# Designing a minibinder against HslV

The target is the ATP-dependent protease subunit HslV from the FCB group of bacteria.

Target sequence: MKIRSTTILCLRYKGSVAIGGDGQVTFDDTVMKAKAVKIRKIYNDTILTGFAGAAADALALFERFEGKIEEYSGNLPRAAVELAKDWRTDKYLQKLEALLAVADKEHSLIISGTGEVVEPDDGILTIGSGGAYALAAARALVSIKPKLTAEEVVRKALNIAAEICVYTNDNITVESIQ

Starting 65-residue binder: SRPVDLLREAREEFGADKVDYDIEFFTGGPPNFDDERSVFDLFESPDDLVRFAEVLRRLLERERR

Here is the predicted structure of the unmutated complex.
Amino acid sequence: MKIRSTTILCLRYKGSVAIGGDGQVTFDDTVMKAKAVKIRKIYNDTILTGFAGAAADALALFERFEGKIEEYSGNLPRAAVELAKDWRTDKYLQKLEALLAVADKEHSLIISGTGEVVEPDDGILTIGSGGAYALAAARALVSIKPKLTAEEVVRKALNIAAEICVYTNDNITVESIQ
Amino acid sequence: SRPVDLLREAREEFGADKVDYDIEFFTGGPPNFDDERSVFDLFESPDDLVRFAEVLRRLLERERR
């Protein structure tokens, strides 16, 4: 049995950052949810988050991440590295199959269950079932330097992913920070 | 007792609004505790629900301090 999670796209463009996600959750061949919202602003709305994975895994990862953000006074790269260290050394965390996308004004990161912290070279990151489609669409859009906001590019890219990926729908939520 | 009761207990102890917000955020759907099967179906498995409730209690207890 296999869960297909929400597609998440985070984009840094023209001095702002936006994160978006579609609403679909699929179990095997059945759409279980169409209007899921897996995007949250945290730390006084200065950090954007999005996740993929089972609810308990995501909650455990998110709880640990919020603890690190508080401990390191909102230093996103430091909090991410420290979380990844815990992830690699704690046998319970090593079994988690969740991905967390996080971003602030300066950094965009994926934090994975393998203990990896990945920062994209081009300010574009994705997770989830339609991630590759959303990534390709966002890269193509950015390459022509459109007169669009980061939010508008994210929404367009996720709509393209929804046309291609059977696990991605067009119920898209987008949040941003400046 | 039943896995869903772990969430009902948390709602009574910490407030339904706080618990339901996190359930909706992490599962993608609003819980309806008048329909136990619908709450159960928000989670990938019974184990997922039980683990979620355990972590949620720890988080909410820490916040009360």
């Amino acid at each position: 049995m296999k869960i297909r999670s929400t597609t998440i796209l985070c984009l840094r463009y023209k001095g702002s950052v936006a994160i978006g996600g579609d609403g679909q959750v699929t179990f095997d061949d059945t759409v279980m949810k169409a209007k899921a919202v897996k995007i949250r602003k945290i730390y006084n709305d200065t950090i954007l988050t999005g996740f993929a994975g089972a609810a308990a895994d995501a909650l455990a990862l998110f709880e640990r991440f919020e603890g690190k953000i508080e401990e390191y006074s909102g230093n996103l790269p430091r909090a991410a590295v420290e979380l990844a260290k815990d992830w690699r050394t704690d046998k319970y965390l090593q079994k988690l199959e969740a991905l967390l996308a996080v971003a602030d004004k300066e950094h965009s990161l994926i934090i994975s269950g393998t203990g990896e912290v990945v920062e994209p070279d081009d300010g574009i990151l994705t997770i989830g079932s339609g991630g590759a489609y959303a990534l390709a669409a966002a890269r193509a859009l950015v390459s022509i330097k459109p007169k669009l906001t980061a939010e508008e590019v994210v929404r367009k890219a996720l709509n393209i992913a929804a046309e291609i990926c059977v696990y991605t729908n067009d119920n898209i939520t987008v949040e941003s920070i400046q | 007792s039943r896995p869903v009761d772990l969430l009902r207990e948390a709602r009574e102890e910490f407030g339904a609004d706080k618990v339901d917000y996190d359930i909706e955020f992490f599962t993608g759907g609003p819980p309806n505790f008048d329909d136990e099967r619908s709450v159960f179906d928000l989670f990938e498995s019974p184990d997922d629900l039980v683990r979620f409730a355990e972590v949620l209690r720890r988080l909410l207890e820490r916040e009360r301090r």

The target site includes a helical stretch from Ala55 to Glu70, strand residues such as Lys33, Ile39, Arg40 and Phe51, and nearby loops. Every structure and outcome described here is computed, not measured. Each step makes one change to the running best binder, and the change is carried forward only if the variant ranks higher.

## Step 1: Phe26Asp

Binder Phe26, in helix 2, lies against target Phe51, Ala55, Ala58, Leu59 and Phe62. What happens if aspartate takes its place?

Prediction: Binding is greatly reduced, and no reliable pose emerges. Aspartate probably leaves this hydrophobic pocket underfilled while burying an unpaired charge.

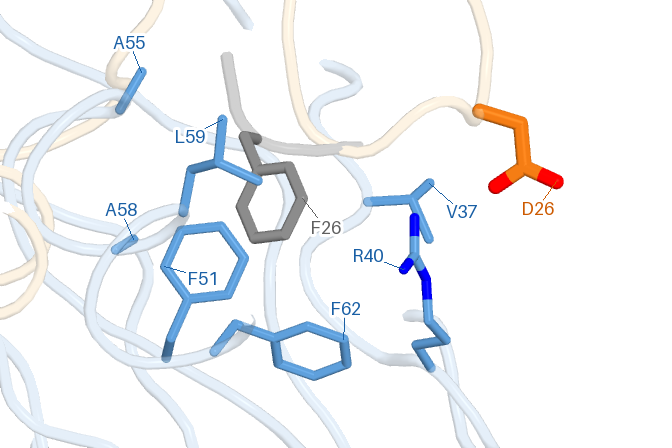
Phe26Asp overlaid on the earlier pose near target Phe51, Leu59 and Phe62, with the old side chain gray, the new one orange and target residues blue. Each close-up shows one of several predicted models, with close polar atoms joined by dashes; the discussion ignores those that don't recur across predictions.

## Step 2: Leu42Gln

Binder Leu42, in helix 3, only grazes target Lys33. How does a polar glutamine fare here?

Prediction: The variant ranks lower, and its placement is uncertain. So faint a contact explains little; leucine may instead support the binder's own fold.

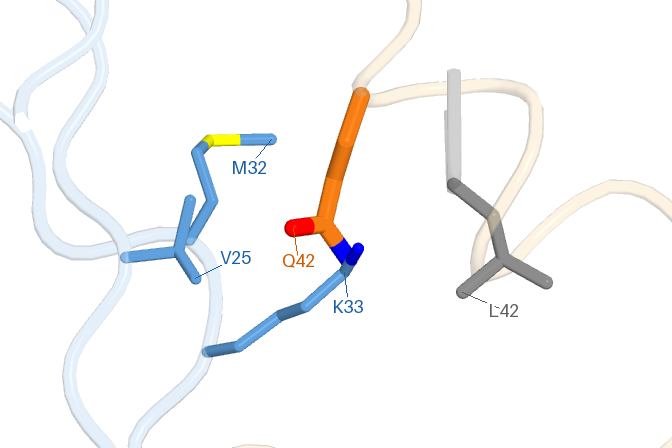
Leu42Gln overlaid on the earlier pose near target Val25, Met32 and Lys33.

## Step 3: Val55Lys

Binder Val55, in helix 4, rests on target Leu59 and Ala60. What does a long, positive lysine do?

Prediction: Lysine is disfavored by the calculation, which finds no dependable pose. The position probably needs a compact side chain where the two helices meet.

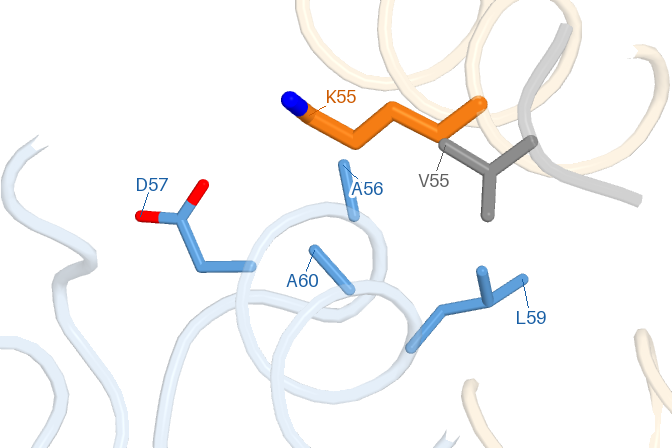
Val55Lys beside target Asp57, Leu59 and Ala60.

## Step 4: Glu24Ile

Binder Glu24, in helix 2, makes no lasting contact with the target. Does switching to isoleucine matter?

Prediction: The change is predicted to weaken binding severely, leaving the pose unresolved. Contacts do not explain this, though replacing a charge with a hydrophobic, branched side chain might unsettle the binder itself.

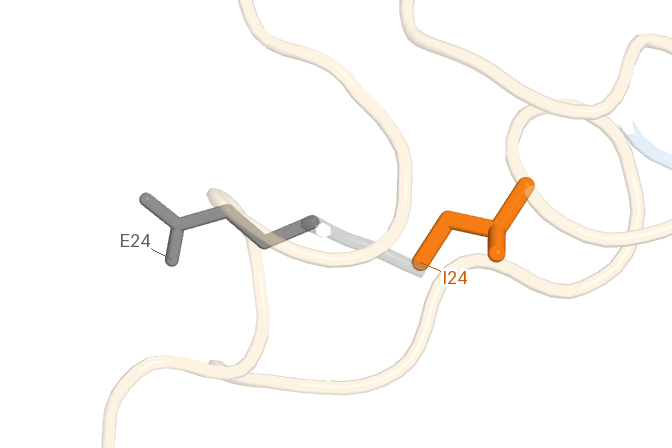
Glu24Ile overlaid on the earlier pose, with no target residue close enough to draw.

## Step 5: Phe25Leu

Binder Phe25, in helix 2, covers target Lys38, Ile39, Arg40 and Phe51. How does the smaller, still hydrophobic leucine compare?

Prediction: Binding is reduced, with no trustworthy pose. Leucine may lack the reach and flat face needed to span this surface.

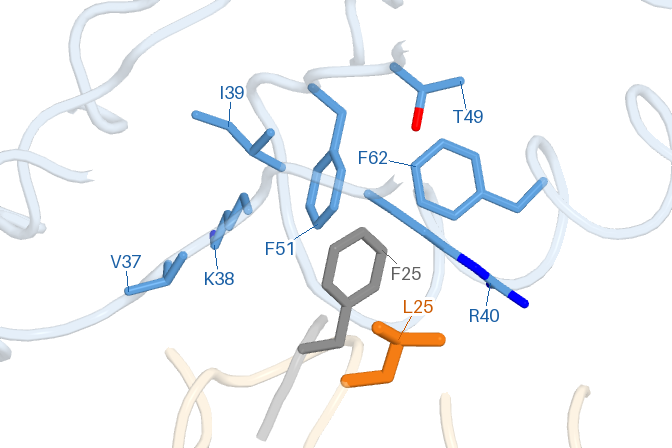
Phe25Leu near target Lys38, Ile39, Arg40 and Phe51.

## Step 6: Phe25Arg

The same binder ring, lying across target Lys38 to Arg40 and Phe51, now becomes arginine. What follows?

Prediction: Binding is essentially unchanged, so phenylalanine stays. Arg25 lies against target Arg40, makes a backbone hydrogen bond with it and forms a salt bridge to target Glu66. Binder Leu56 gains target Leu59, while binder Tyr21, Phe26 and Arg51 lose target Arg40, Phe51 and Tyr92, respectively. The new interactions seem to offset the losses.

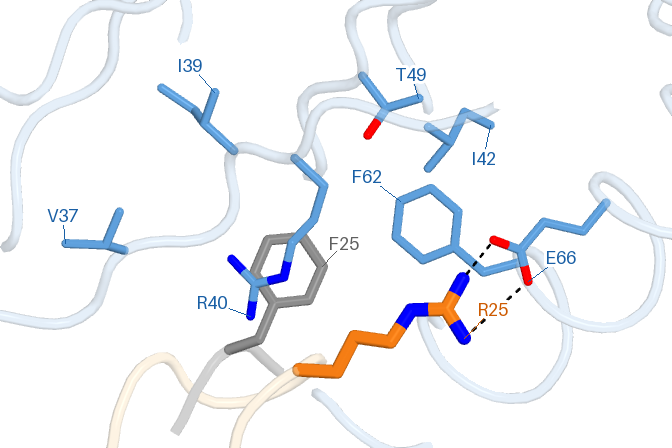
Phe25Arg near target Arg40, Phe62 and Glu66.

## Step 7: Phe43Met

Binder Phe43 sits in a loop and leans on target Ala55. What is the effect of a flexible methionine?

Prediction: Methionine is predicted to impair binding, and the complex is poorly defined. The rigid ring may steady the loop against the target.

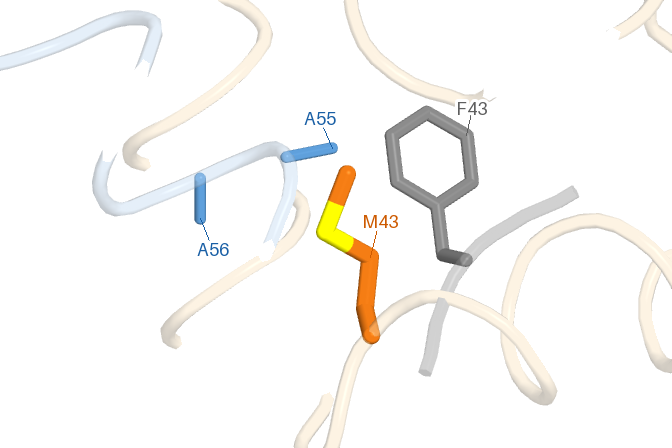
Phe43Met beside target Ala55 and Ala56.

## Step 8: Val55Thr

Threonine resembles binder Val55 in shape, with a hydroxyl replacing one methyl. How does it fare against target Leu59 and Ala60?

Prediction: The variant ranks far higher and becomes the running best. Thr55 keeps both contacts and also touches target Glu63, although binder Arg51 loses its hydrogen bond to target Tyr92. Unlike lysine, threonine stays compact, and its polarity may suit the boundary between hydrophobic and acidic surface.

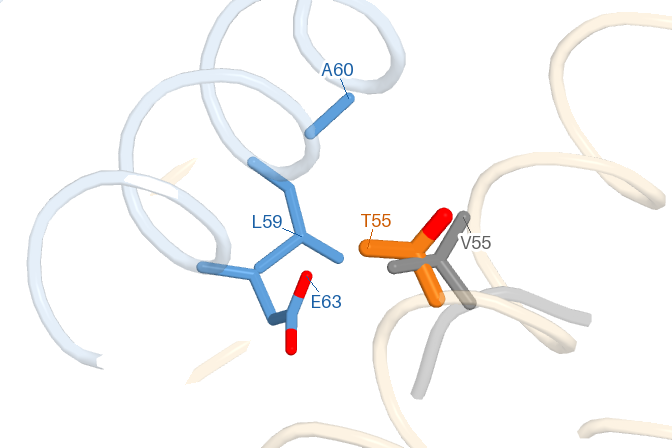
Val55Thr beside target Leu59, Ala60 and Glu63.

## Step 9: Phe52Leu

Binder Phe52, in helix 4, nestles against target Ala55, Ala56 and Leu59. What happens with leucine?

Prediction: Binding is sharply reduced, and no convincing pose remains. The small alanines likely leave room that a broad ring fills better.

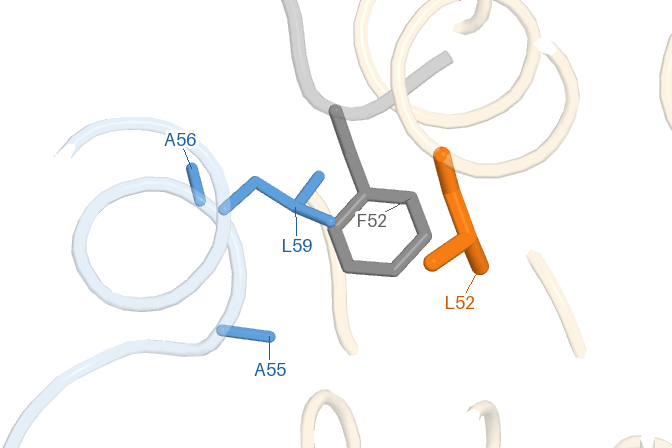
Phe52Leu beside target Ala55, Ala56 and Leu59.

## Step 10: Glu63Arg

The binder's own Glu63, in helix 4, sits close to the similarly charged target Glu66. What does reversing its charge do?

Prediction: Arginine is strongly favored by the calculation and joins Thr55 in the running best. It forms a salt bridge with target Glu66. Turning repulsion into attraction apparently outweighs its new proximity to the positive target Arg40.

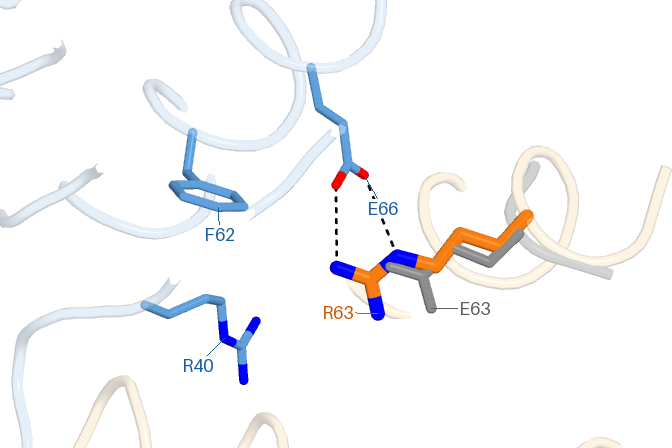
Binder Glu63Arg near target Arg40, Phe62 and Glu66.

## Step 11: Asp41Val

Binder Asp41, in helix 3, just brushes target Phe27. How does hydrophobic valine compare?

Prediction: The variant ranks far lower and cannot be placed reliably. The lost contact seems too slight to account for this; aspartate may help shape the short helix.

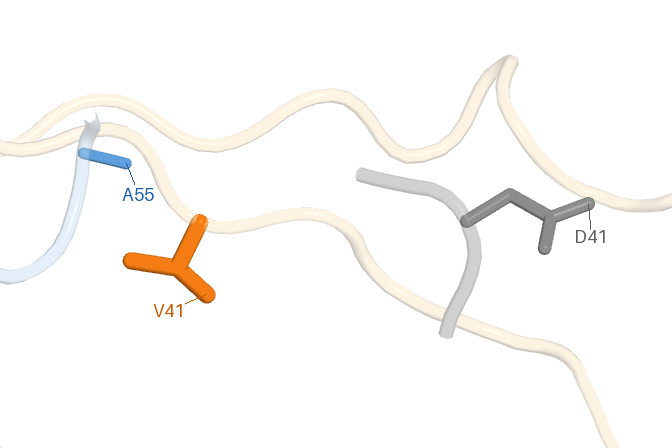
Asp41Val overlaid on the earlier pose near target Ala55.

## Step 12: Tyr21Arg

Binder Tyr21, in helix 2, lies against target Arg40. What happens when it too becomes arginine?

Prediction: The change is predicted to weaken binding greatly. Arg21 makes only glancing contact with target Arg40. An aromatic ring can pair well with a positive side chain, whereas another positive charge is probably repelled here.

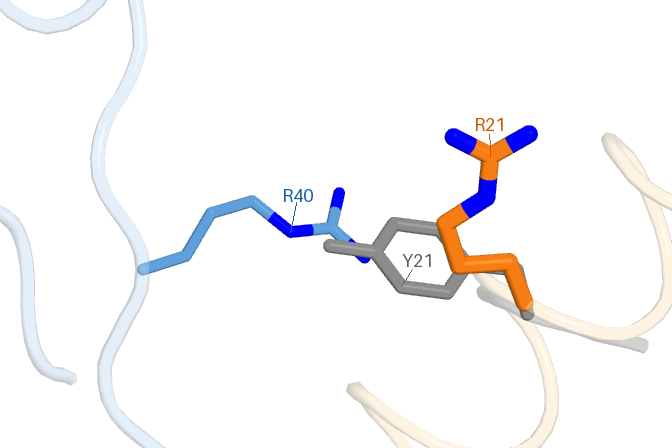
Tyr21Arg beside target Arg40.

## Step 13: Phe25Gln

In the running best, binder Phe25 touches target Val37 as well as Lys38, Ile39, Arg40 and Phe51. What does neutral, polar glutamine do?

Prediction: Binding is much reduced. Gln25 merely skims target Lys38 and Arg40, and the binder shifts. Binder Tyr21 and Asp22 lose target Arg40, and binder Phe26 loses target Phe51, while binder Glu44, Asp48 and Leu56 pick up contacts. Like leucine, glutamine seemingly offers neither the ring's coverage nor arginine's compensating salt bridge.

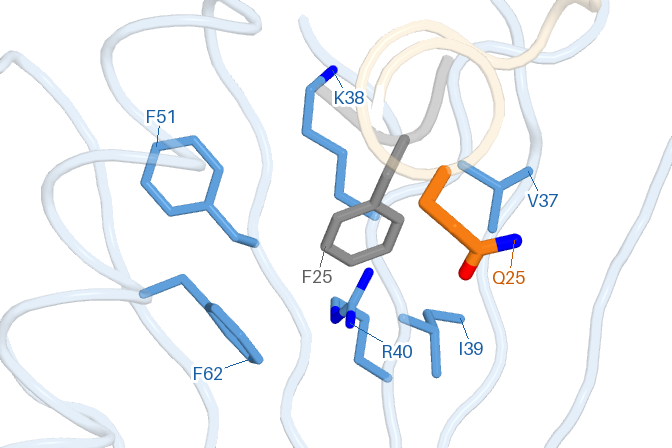
Phe25Gln near target Val37, Lys38, Arg40 and Phe51.

## Step 14: Arg63His

Binder Arg63 pairs with target Glu66 while sitting near target Arg40. How does histidine, shorter and mostly uncharged, fare?

Prediction: Histidine ranks far lower and holds no steady target contact. Binder Glu44, Asp48 and Arg62 lose contacts, while binder Phe25 and Thr27 gain some. Together with step 10, this suggests that attraction to Glu66 matters, beyond simply removing a negative charge.

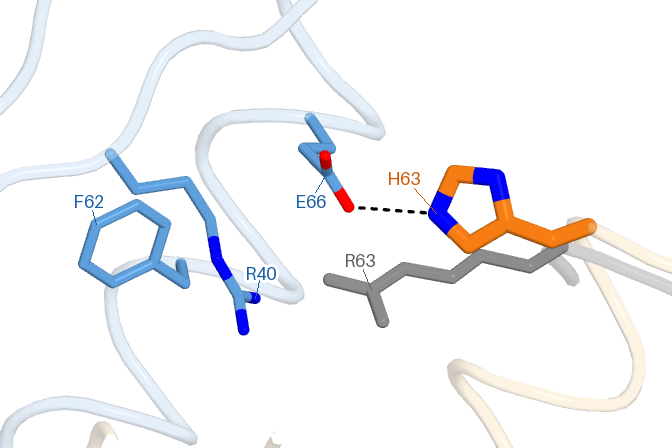
Arg63His near target Arg40, Phe62 and Glu66.

## Step 15: Asp22Glu

Binder Asp22, in helix 2, forms a salt bridge with target Arg40. What does lengthening it by one carbon do?

Prediction: Binding is improved, and the change is kept. Glu22 preserves the salt bridge, and binder Leu59 now touches target Phe62. The extra reach may ease the pairing, and glutamate generally suits helices better than aspartate.

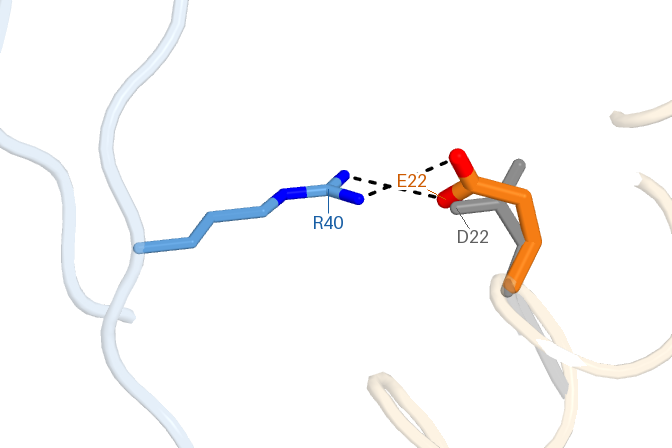
Asp22Glu beside target Arg40.

## The final design

The overall best carries Asp22Glu, Val55Thr and Glu63Arg. It ranks far higher than the starting binder, with a confidently predicted interface.

Final sequence: SRPVDLLREAREEFGADKVDYEIEFFTGGPPNFDDERSVFDLFESPDDLVRFAETLRRLLERRRR

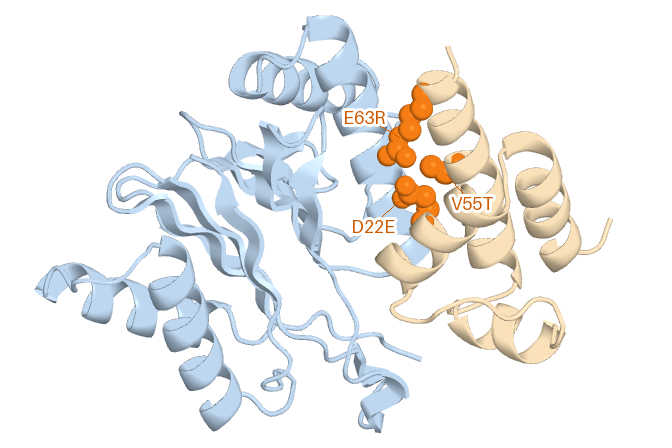
The final complex, with the target pale blue, the binder pale orange and side chains that differ from the start as orange spheres.

## What this target wants from a binder

The predictions favor an aromatic center. Binder Phe26 fills the pocket around target Phe51, Leu59 and Phe62, Phe52 covers target Ala55 and Ala56, and Phe25 spans target Val37 to Arg40. Smaller replacements are disfavored at all three, and only arginine at position 25 matches the ring it replaces. Position 55 favors compact, mildly polar threonine over valine or lysine.

Around this center, the calculation favors complementary charges: binder Glu22 for target Arg40, and binder Arg63 for target Glu66. Binder Arg51 and Arg62 also pair with target Asp57 and Glu63 in the model, though neither is varied here.

The predictions argue against aspartate in the Phe26 pocket, arginine in place of Tyr21, and acidic or short side chains at binder position 63. They also favor retaining binder Glu24, Asp41, Leu42 and Phe43, so a residue with little target contact is not necessarily free to change.